# Designing a minibinder against a Rhizobiaceae cAMP-binding protein

The target is a cAMP-binding protein from Rhizobiaceae.

Target sequence: MSDLFLDHFMDLSTGKATVAAGQHIFNQGDAITRLYLMRAGTIHLVRHQADGNVAVLQRALPGMVLAEASVFSSRYHCDAVAVTNSAALIVPVNSVRRLLRRDHAFAGTWASYLSYQLQQARKRAEIASLKTVAARLNAWLAWNDGLLPSKGEWKNLADEIGVSAEALYRELAKRGKSFSHKTS

Starting minibinder: MSKKKKGKKTKEEIEELEELIENLEEDLKDFKEDVKESIKIIKDRIKELEKDKDGKNDKKVFKELKELLKELLKEFKNFIKYLEKEIKR

A model of the two together, with the target as the first chain:
């Protein structure tokens, strides 16, 4: 029962995409033909706002669907930008639309996926309300089963908990030095 | 054209889709309230941070989360609208 949503999405996959860091998978305004299931790396969905600011609406990690409601729109509302070298499974949007019409259990799991994304956003706000980098990192680790991501993903972690990359790196180095200096 | 494409969906298929839509609309009510509460908390936090010059990075995070919550609500509404259109097809 655990990941029926992801199982269906994988079954609909027709191929793979690889994207170098800094490159776009799609751009705001492009016609929607594909959704993506992340397999490796990190991709951000960013929206350019009318006031010139850039909002990061999704930080897609392996196991996440790179989509906001693109299924039901004609054009992407965001740029999708690789932060690190990334790989994803390609899923035709029309295949997802057809499955949603014909499989009501899948439509229910799609709704649950959107609710899950809401809960993730609320958790990020909770973490960002904590006063120190250490407190935010501890809360994030507790939320993620104590698992620190690889160094290539630390910029994403800093963004997620609302601290500068430099502040996060200092905190992590402090923890690593205290631990690693016990032997050569 | 005397006969339309009305026979593509069975009565049972239409009833199942209508039941799904009703359930999703109930979920949407809860989702709307959760988003509204979350946005209120975020707006209050942004206002608090505007009184503190050191809160610039925190304000950016909260503003991004507010936009994300609005998009998630829009996605849920659009999903329901899509299913409603399929009943009419």
């Amino acid at each position: 029962m655990s990941d029926l949503f992801l199982d269906h999405f994988m079954d609909l996959s027709t191929g793979k995409a690889t994207v170098a860091a800094g490159q776009h998978i799609f751009n705001q305004g492009d016609a929607i033909t594909r959704l993506y299931l992340m397999r490796a790396g990190t991709i951000h969905l960013v929206r350019h706002q009318a006031d010139g600011n850039v909002a990061v609406l999704q930080r897609a990690l392996p196991g996440m669907v790179l989509a906001e409601a693109s299924v039901f729109s004609s054009r992407y509302h965001c740029d999708a930008v690789a932060v690190t070298n990334s790989a994803a499974l390609i899923v035709p949007v029309n295949s997802v639309r057809r499955l949603l019409r014909r499989d009501h259990a899948f439509a229910g799991t799609w709704a649950s996926y959107l609710s899950y994304q809401l809960q993730q956003a609320r958790k990020r706000a909770e973490i960002a309300s904590l006063k120190t980098v250490a407190a935010r990192l501890n809360a994030w680790l507790a939320w993620n089963d104590g698992l620190l991501p690889s160094k290539g993903e630390w910029k994403n972690l800093a963004d997620e908990i609302g601290v500068s990359a430099e502040a996060l790196y200092r905190e992590l180095a402090k923890r690593g030095k205290s631990f690693s200096h016990k032997t050569s | 054209m005397s006969k339309k494409k009305k026979g593509k969906k069975t009565k049972e298929e239409i009833e199942e889709l209508e039941e799904l839509i009703e359930n999703l609309e109930e979920d949407l009510k809860d989702f709307k309230e959760d988003v509204k509460e979350s946005i209120k908390i975020i707006k209050d936090r942004i206002k608090e941070l505007e009184k503190d010059k050191d809160g610039k990075n925190d304000k950016k995070v909260f503003k991004e989360l507010k936009e994300l919550l609005k998009e998630l609500l829009k996605e849920f509404k659009n999903f329901i609208k899509y299913l409603e259109k399929e009943i009419k097809r």

Every structure and every effect on binding described here is computed, not measured.

## Candidate 1: E16K

E16, in the binder's first helix, only grazes target H104. What does E16K do to predicted binding?

Result: It enhances predicted binding, and the candidate becomes the working design. K16 packs against H104, perhaps because lysine's longer chain reaches the ring more easily.

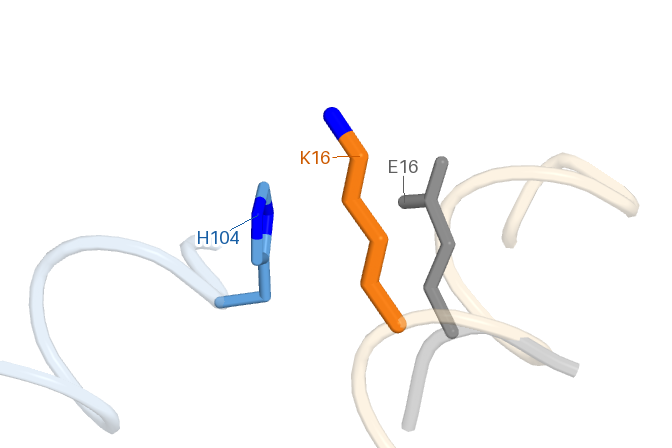
E16K beside target H104, with the old side chain in gray, the new one in orange and target residues in blue. Dashes in these pictures mark polar contacts in a single prediction; only those that persist from model to model count as bonds in the text.

## Candidate 2: F76A/F79Y

In the binder's second helix, F76 rests on target L114, and F79 sits among target F72, A107, W110, A111 and L114. Is F76A/F79Y likely to make the binder stickier?

Result: No, it is predicted to be far less sticky, and both substitutions are dropped. No reliable bound structure emerges. Alanine removes hydrophobic bulk and tyrosine brings a hydroxyl into a greasy pocket, so either could be responsible.

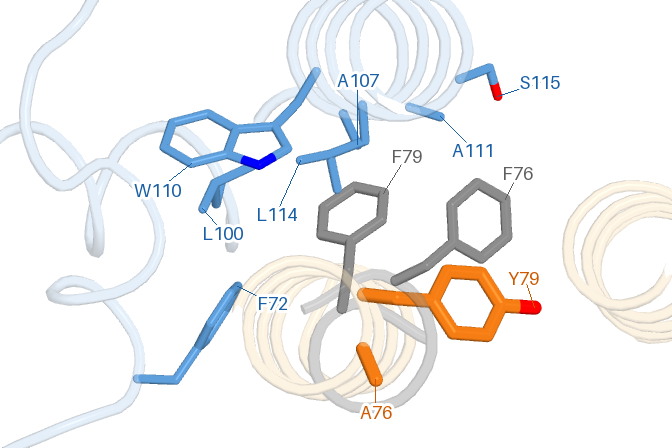
F76A/F79Y with target F72, A107, W110, A111 and L114.

## Candidate 3: L65G

L65, in the binder's second helix, leans on target R124. Would L65G be a step backward?

Result: Yes, predicted binding worsens sharply, and the working design keeps L65. The placement of the binder becomes uncertain. Glycine offers nothing to pack and tends to loosen helices, and both effects may contribute.

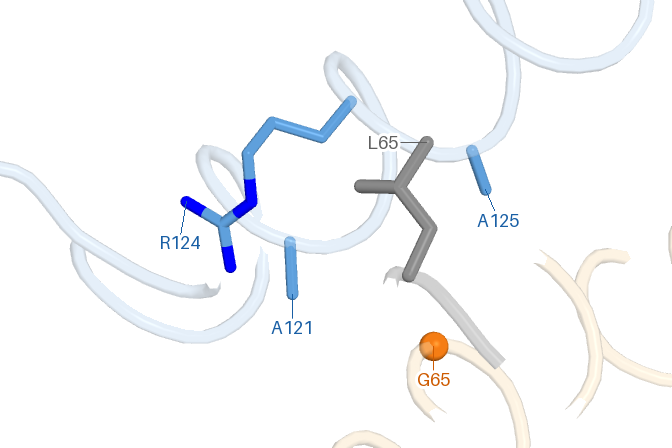
L65G near target A121, R124 and A125.

## Candidate 4: E48W/E67R

Binder E48, in the first helix, forms a salt bridge with target K131, while binder E67, in the second, forms one with target R47. How does E48W/E67R affect predicted binding?

Result: It greatly impairs predicted binding and is discarded, with no dependable complex to inspect. Neither salt bridge can survive, and R67 may repel target R47, but the two effects cannot be separated.

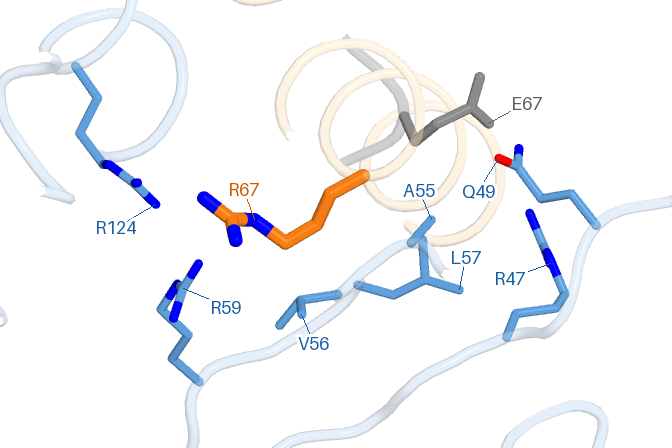
E67R near target R47, Q49 and L57.

## Candidate 5: F31H/E48Y

In the binder's first helix, F31 lies against target S115 and L118, and E48 pairs with target K131. Should F31H/E48Y make the binder stickier?

Result: No, it is expected to be much less sticky, so the working design stands. The modelled arrangement is unreliable. Candidate 4 also replaces E48, which casts suspicion on the lost salt bridge, though neither candidate isolates it.

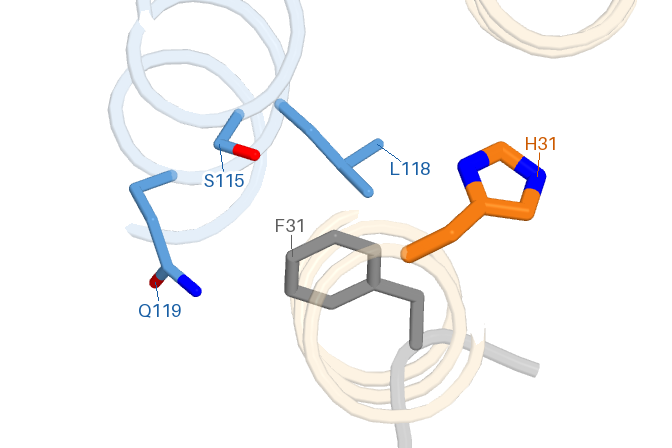
F31H beside target S115, L118 and Q119.

## Candidate 6: M1Y/L20M/V61A/E86D

Binder M1, at the chain's tip, has no lasting target contact. L20 in the first helix touches target A107, while V61 and E86 in the second touch target G162 and R101, respectively. Would M1Y/L20M/V61A/E86D set the binder back?

Result: Yes, predicted binding falls steeply, and none of these is kept. Binder Y1 stays free, M20 and D86 keep their partners, and A61 loses its contact. Shrinking position 61 may matter, but it is not tested alone.

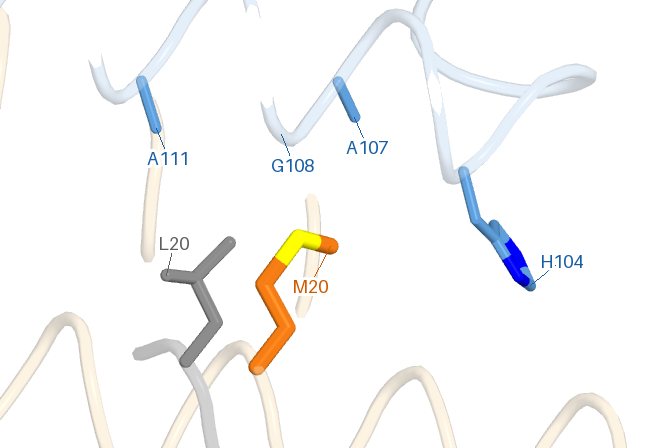
L20M near target H104, A107, G108 and A111.

## Candidate 7: E75Y/Y82F

In the binder's second helix, E75 packs on target A69, close to the like charge of target E68. Binder Y82 touches target F72 and L100. What does E75Y/Y82F do to predicted binding?

Result: It impairs predicted binding and is set aside. Y75 packs against target A69, F72 and L114 and hydrogen-bonds to W110, while F82 adds target R101. However, the binder shifts, and its first helix trades contacts with target H104, A107 and S115 for others. The local gains leave the decline unexplained.

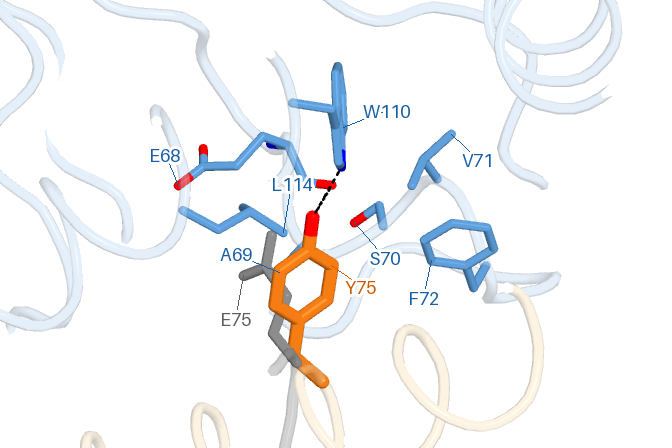
E75Y among target E68, A69, F72, W110 and L114.

## Candidate 8: F62L

F62, in the binder's second helix, rests against target A128. Is F62L likely to make the binder stickier?

Result: Yes, it is predicted to be stickier, and L62 joins the working design. Leucine makes no steady contact itself, but the binder shifts: its F31 moves from target S115 to A111, and its S38 packs on target L118 and hydrogen-bonds to Q119. The smaller side chain may permit a better seating, although candidate 7 shifts similarly without benefit.

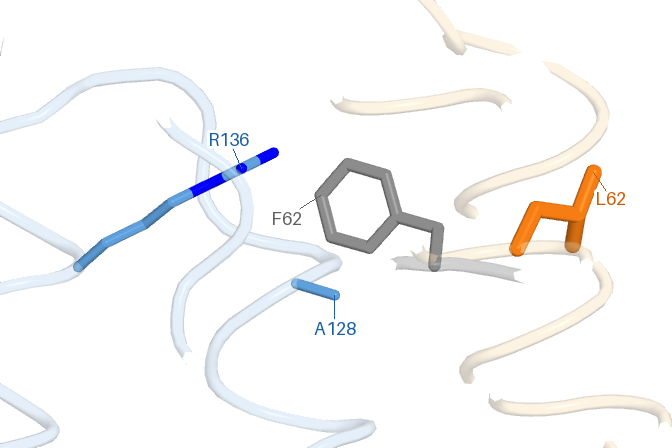
F62L near target A128 and R136.

## Candidate 9: I39Y

I39, in the binder's first helix, just brushes target L118. Would I39Y be a step backward?

Result: Yes, a large one for predicted binding, so I39 stays. Y39 finds no lasting partner, and contacts change elsewhere, including loss of the hydrogen bond from binder S38 to target Q119. The bulky ring may disturb how the binder's helices fit together.

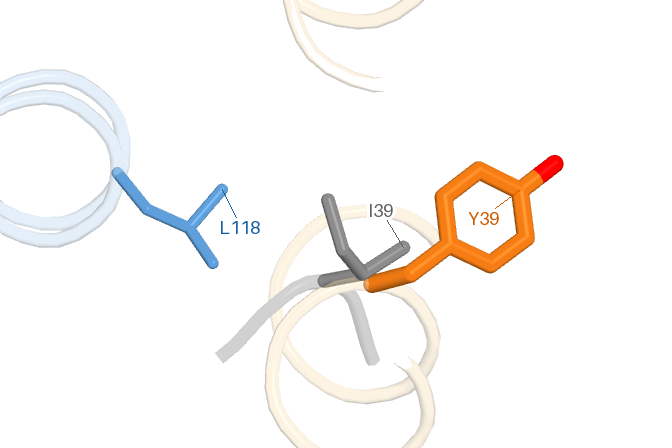
I39Y near target L118.

## Candidate 10: F79L

Binder F79 nestles among target F72, W110, A111 and L114. How does F79L change predicted binding?

Result: It severely impairs predicted binding and is rejected. The binder no longer docks convincingly. Leucine is still hydrophobic, so this pocket probably needs the size and flat shape of a phenyl ring.

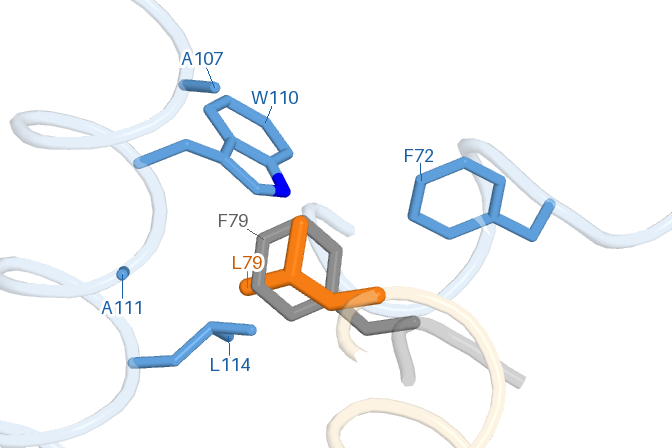
F79L among target F72, A107, W110, A111 and L114.

## Candidate 11: N57H/L65K

Near the start of the binder's second helix, N57 touches target G162 and V163, and L65 touches target R124 and A125. Is N57H/L65K likely to make the binder stickier?

Result: No, it is predicted to be far less sticky, and the working design is unchanged. No trustworthy complex forms. Lysine would put a positive charge beside target R124, a plausible penalty, though H57 may share the blame.

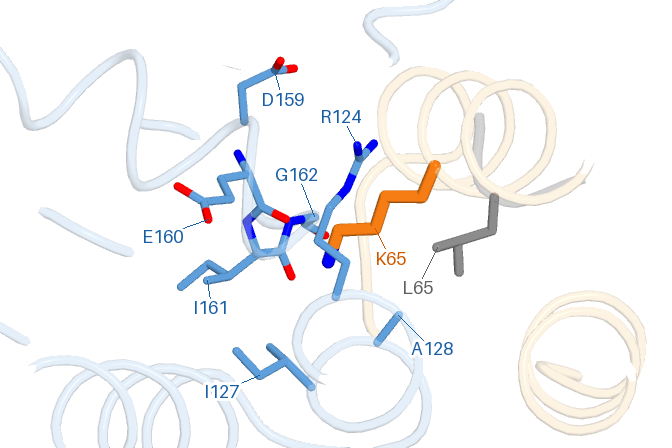
L65K near target R124, A128 and E160.

## Candidate 12: F31E/L68H

Binder F31 now packs on target A111, and L68, in the second helix, contacts target L57, A121 and R124. Would F31E/L68H set the binder back?

Result: No, it is a predicted step forward, and both substitutions are carried on. E31 packs on target L118, while H68 only skims target L57, Q58 and A121. The binder shifts again, bringing its L17, L24 and D34 onto target H104, A111 and R122, respectively, while losing some other contacts. This reseating may explain the gain, but neither substitution can be credited alone.

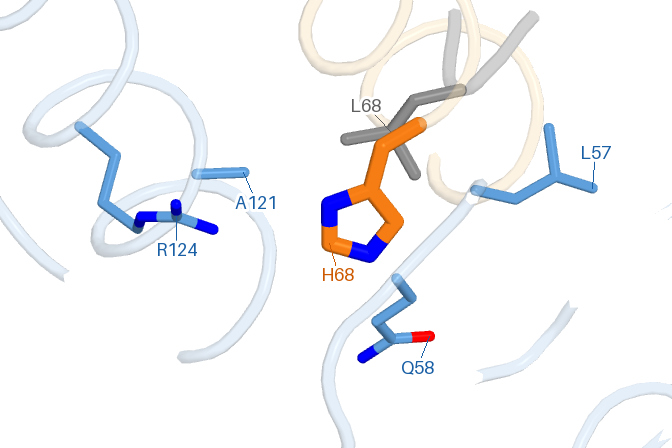
L68H near target L57, Q58, A121 and R124.

## Candidate 13: R45K/L83R

R45, in the binder's first helix, packs on target S129 and K131 and hydrogen-bonds to the S129 backbone. L83, in the second helix, grazes target A107. What does R45K/L83R do to predicted binding?

Result: It strongly impairs predicted binding and is dropped. The bound position is uncertain. Lysine may miss arginine's backbone bond, or R83 may sit poorly beside a hydrophobic patch.

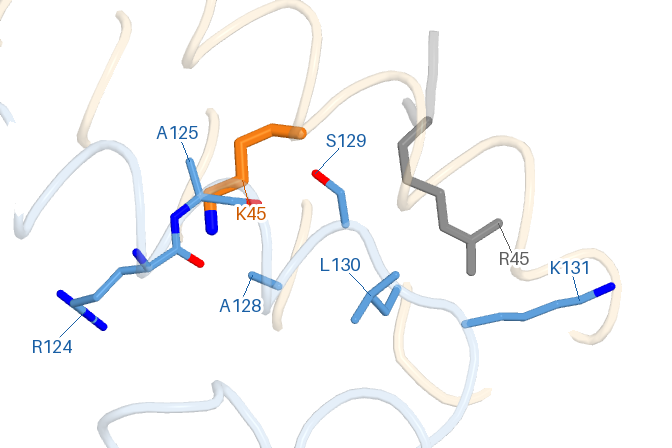
R45K near target A128, S129 and K131.

## Candidate 14: D58K/F79I

In the second helix, binder D58 forms a salt bridge with target R136, and F79 fills the pocket around target F72 and W110. Should D58K/F79I make the binder stickier?

Result: No, it is expected to be much less sticky, and neither substitution is kept. There is no credible docked structure. K58 would face a like charge, and I79 removes the ring as in candidate 10, so either might suffice.

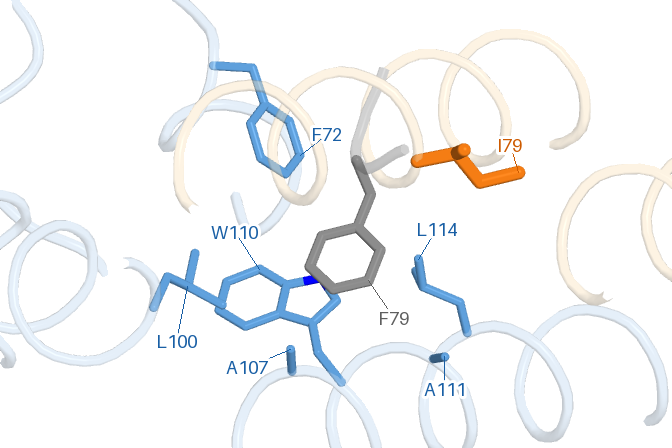
F79I among target F72, L100, A107, W110, A111 and L114.

## Candidate 15: V35S

V35, in the binder's first helix, packs against target R122. Would V35S be a step backward?

Result: Yes, predicted binding worsens greatly, and V35 remains. The binder cannot be placed with confidence. Small, polar serine probably cannot replace valine's packing against the hydrocarbon stem of arginine.

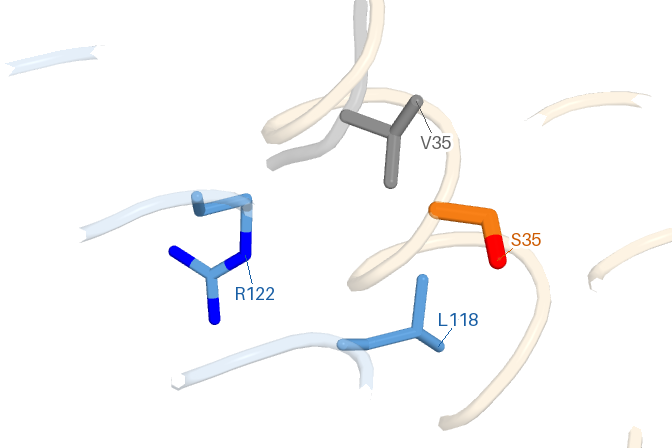
V35S near target L118 and R122.

## Candidate 16: M1S/G7P/E64I/L65Y

Binder M1 and G7 lie in the N-terminal loop, without steady target contacts. In the second helix, E64 skims target A55, V56 and L57, and L65 packs on target R124 and A125. How does M1S/G7P/E64I/L65Y affect predicted binding?

Result: It enhances predicted binding and becomes the working design. S1 and P7 stay unengaged. I64 packs on target R47, Q49 and A55. Y65 spans target V56, L57, R124, A125 and A128 and hydrogen-bonds to the V56 backbone. Binder K60 also gains a salt bridge with target D51. Closer packing on the target's strands is the likely reason, though no substitution is isolated.

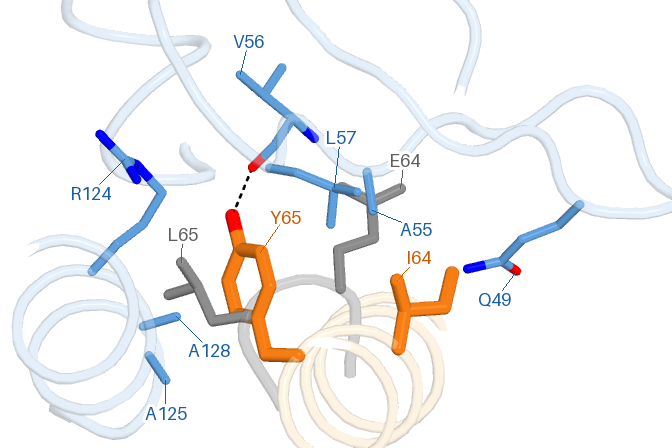
E64I and L65Y with target Q49, A55, V56, L57, R124, A125 and A128.

## Candidate 17: K60E

K60, in the binder's second helix, packs on target Q49 and pairs with target D51. Is K60E likely to make the binder stickier?

Result: No, it is predicted to be far less sticky, so K60 stays. The complex becomes unreliable, probably because attraction to target D51 turns into repulsion.

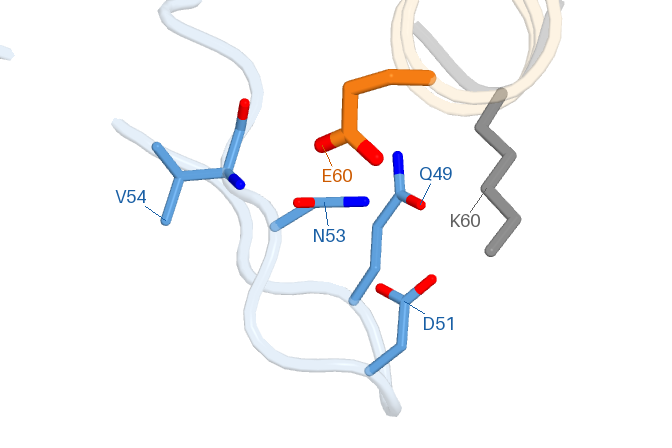
K60E near target Q49, D51, N53 and V54.

## What the target wants

The best design is candidate 16, carrying M1S/G7P/E16K/F31E/F62L/E64I/L65Y/L68H. It is predicted to bind far better than the start, through a confidently modelled interface.

Final sequence: SSKKKKPKKTKEEIEKLEELIENLEEDLKDEKEDVKESIKIIKDRIKELEKDKDGKNDKKVLKIYKEHLKELLKEFKNFIKYLEKEIKR

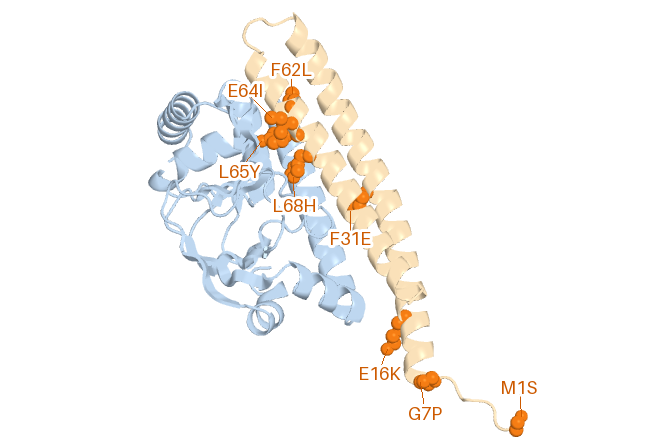
The final complex, with the target in pale blue, the binder in pale orange and side chains that differ from the start as orange spheres.

The predictions favor phenylalanine at binder position 79, in the pocket of target F72, L100, A107, W110 and A111, and hydrophobic valine at 35, against target L118 and R122. They favor a large, uncharged side chain at binder 65, where tyrosine bridges a target strand and helix alongside binder I64. Leucine is preferred to phenylalanine at binder 62, and lysine to glutamate at 16. Binder E31 and H68 are favored as a pair.

Complementary charges surround this packing in the model. Binder K60 pairs with target D51, binder D58 with R136, binder D34 with R122, binder E67 and E71 with R47, and binder E86 with R101. Only K60 is tested alone.

Taken singly, the substitutions predicted to hurt most remove the ring at binder 79, strip the side chain at 65, put serine at 35 or tyrosine at 39, or reverse the charge at 60. Grouped substitutions also suggest, less firmly, keeping binder R45, E48, D58, E67 and F76.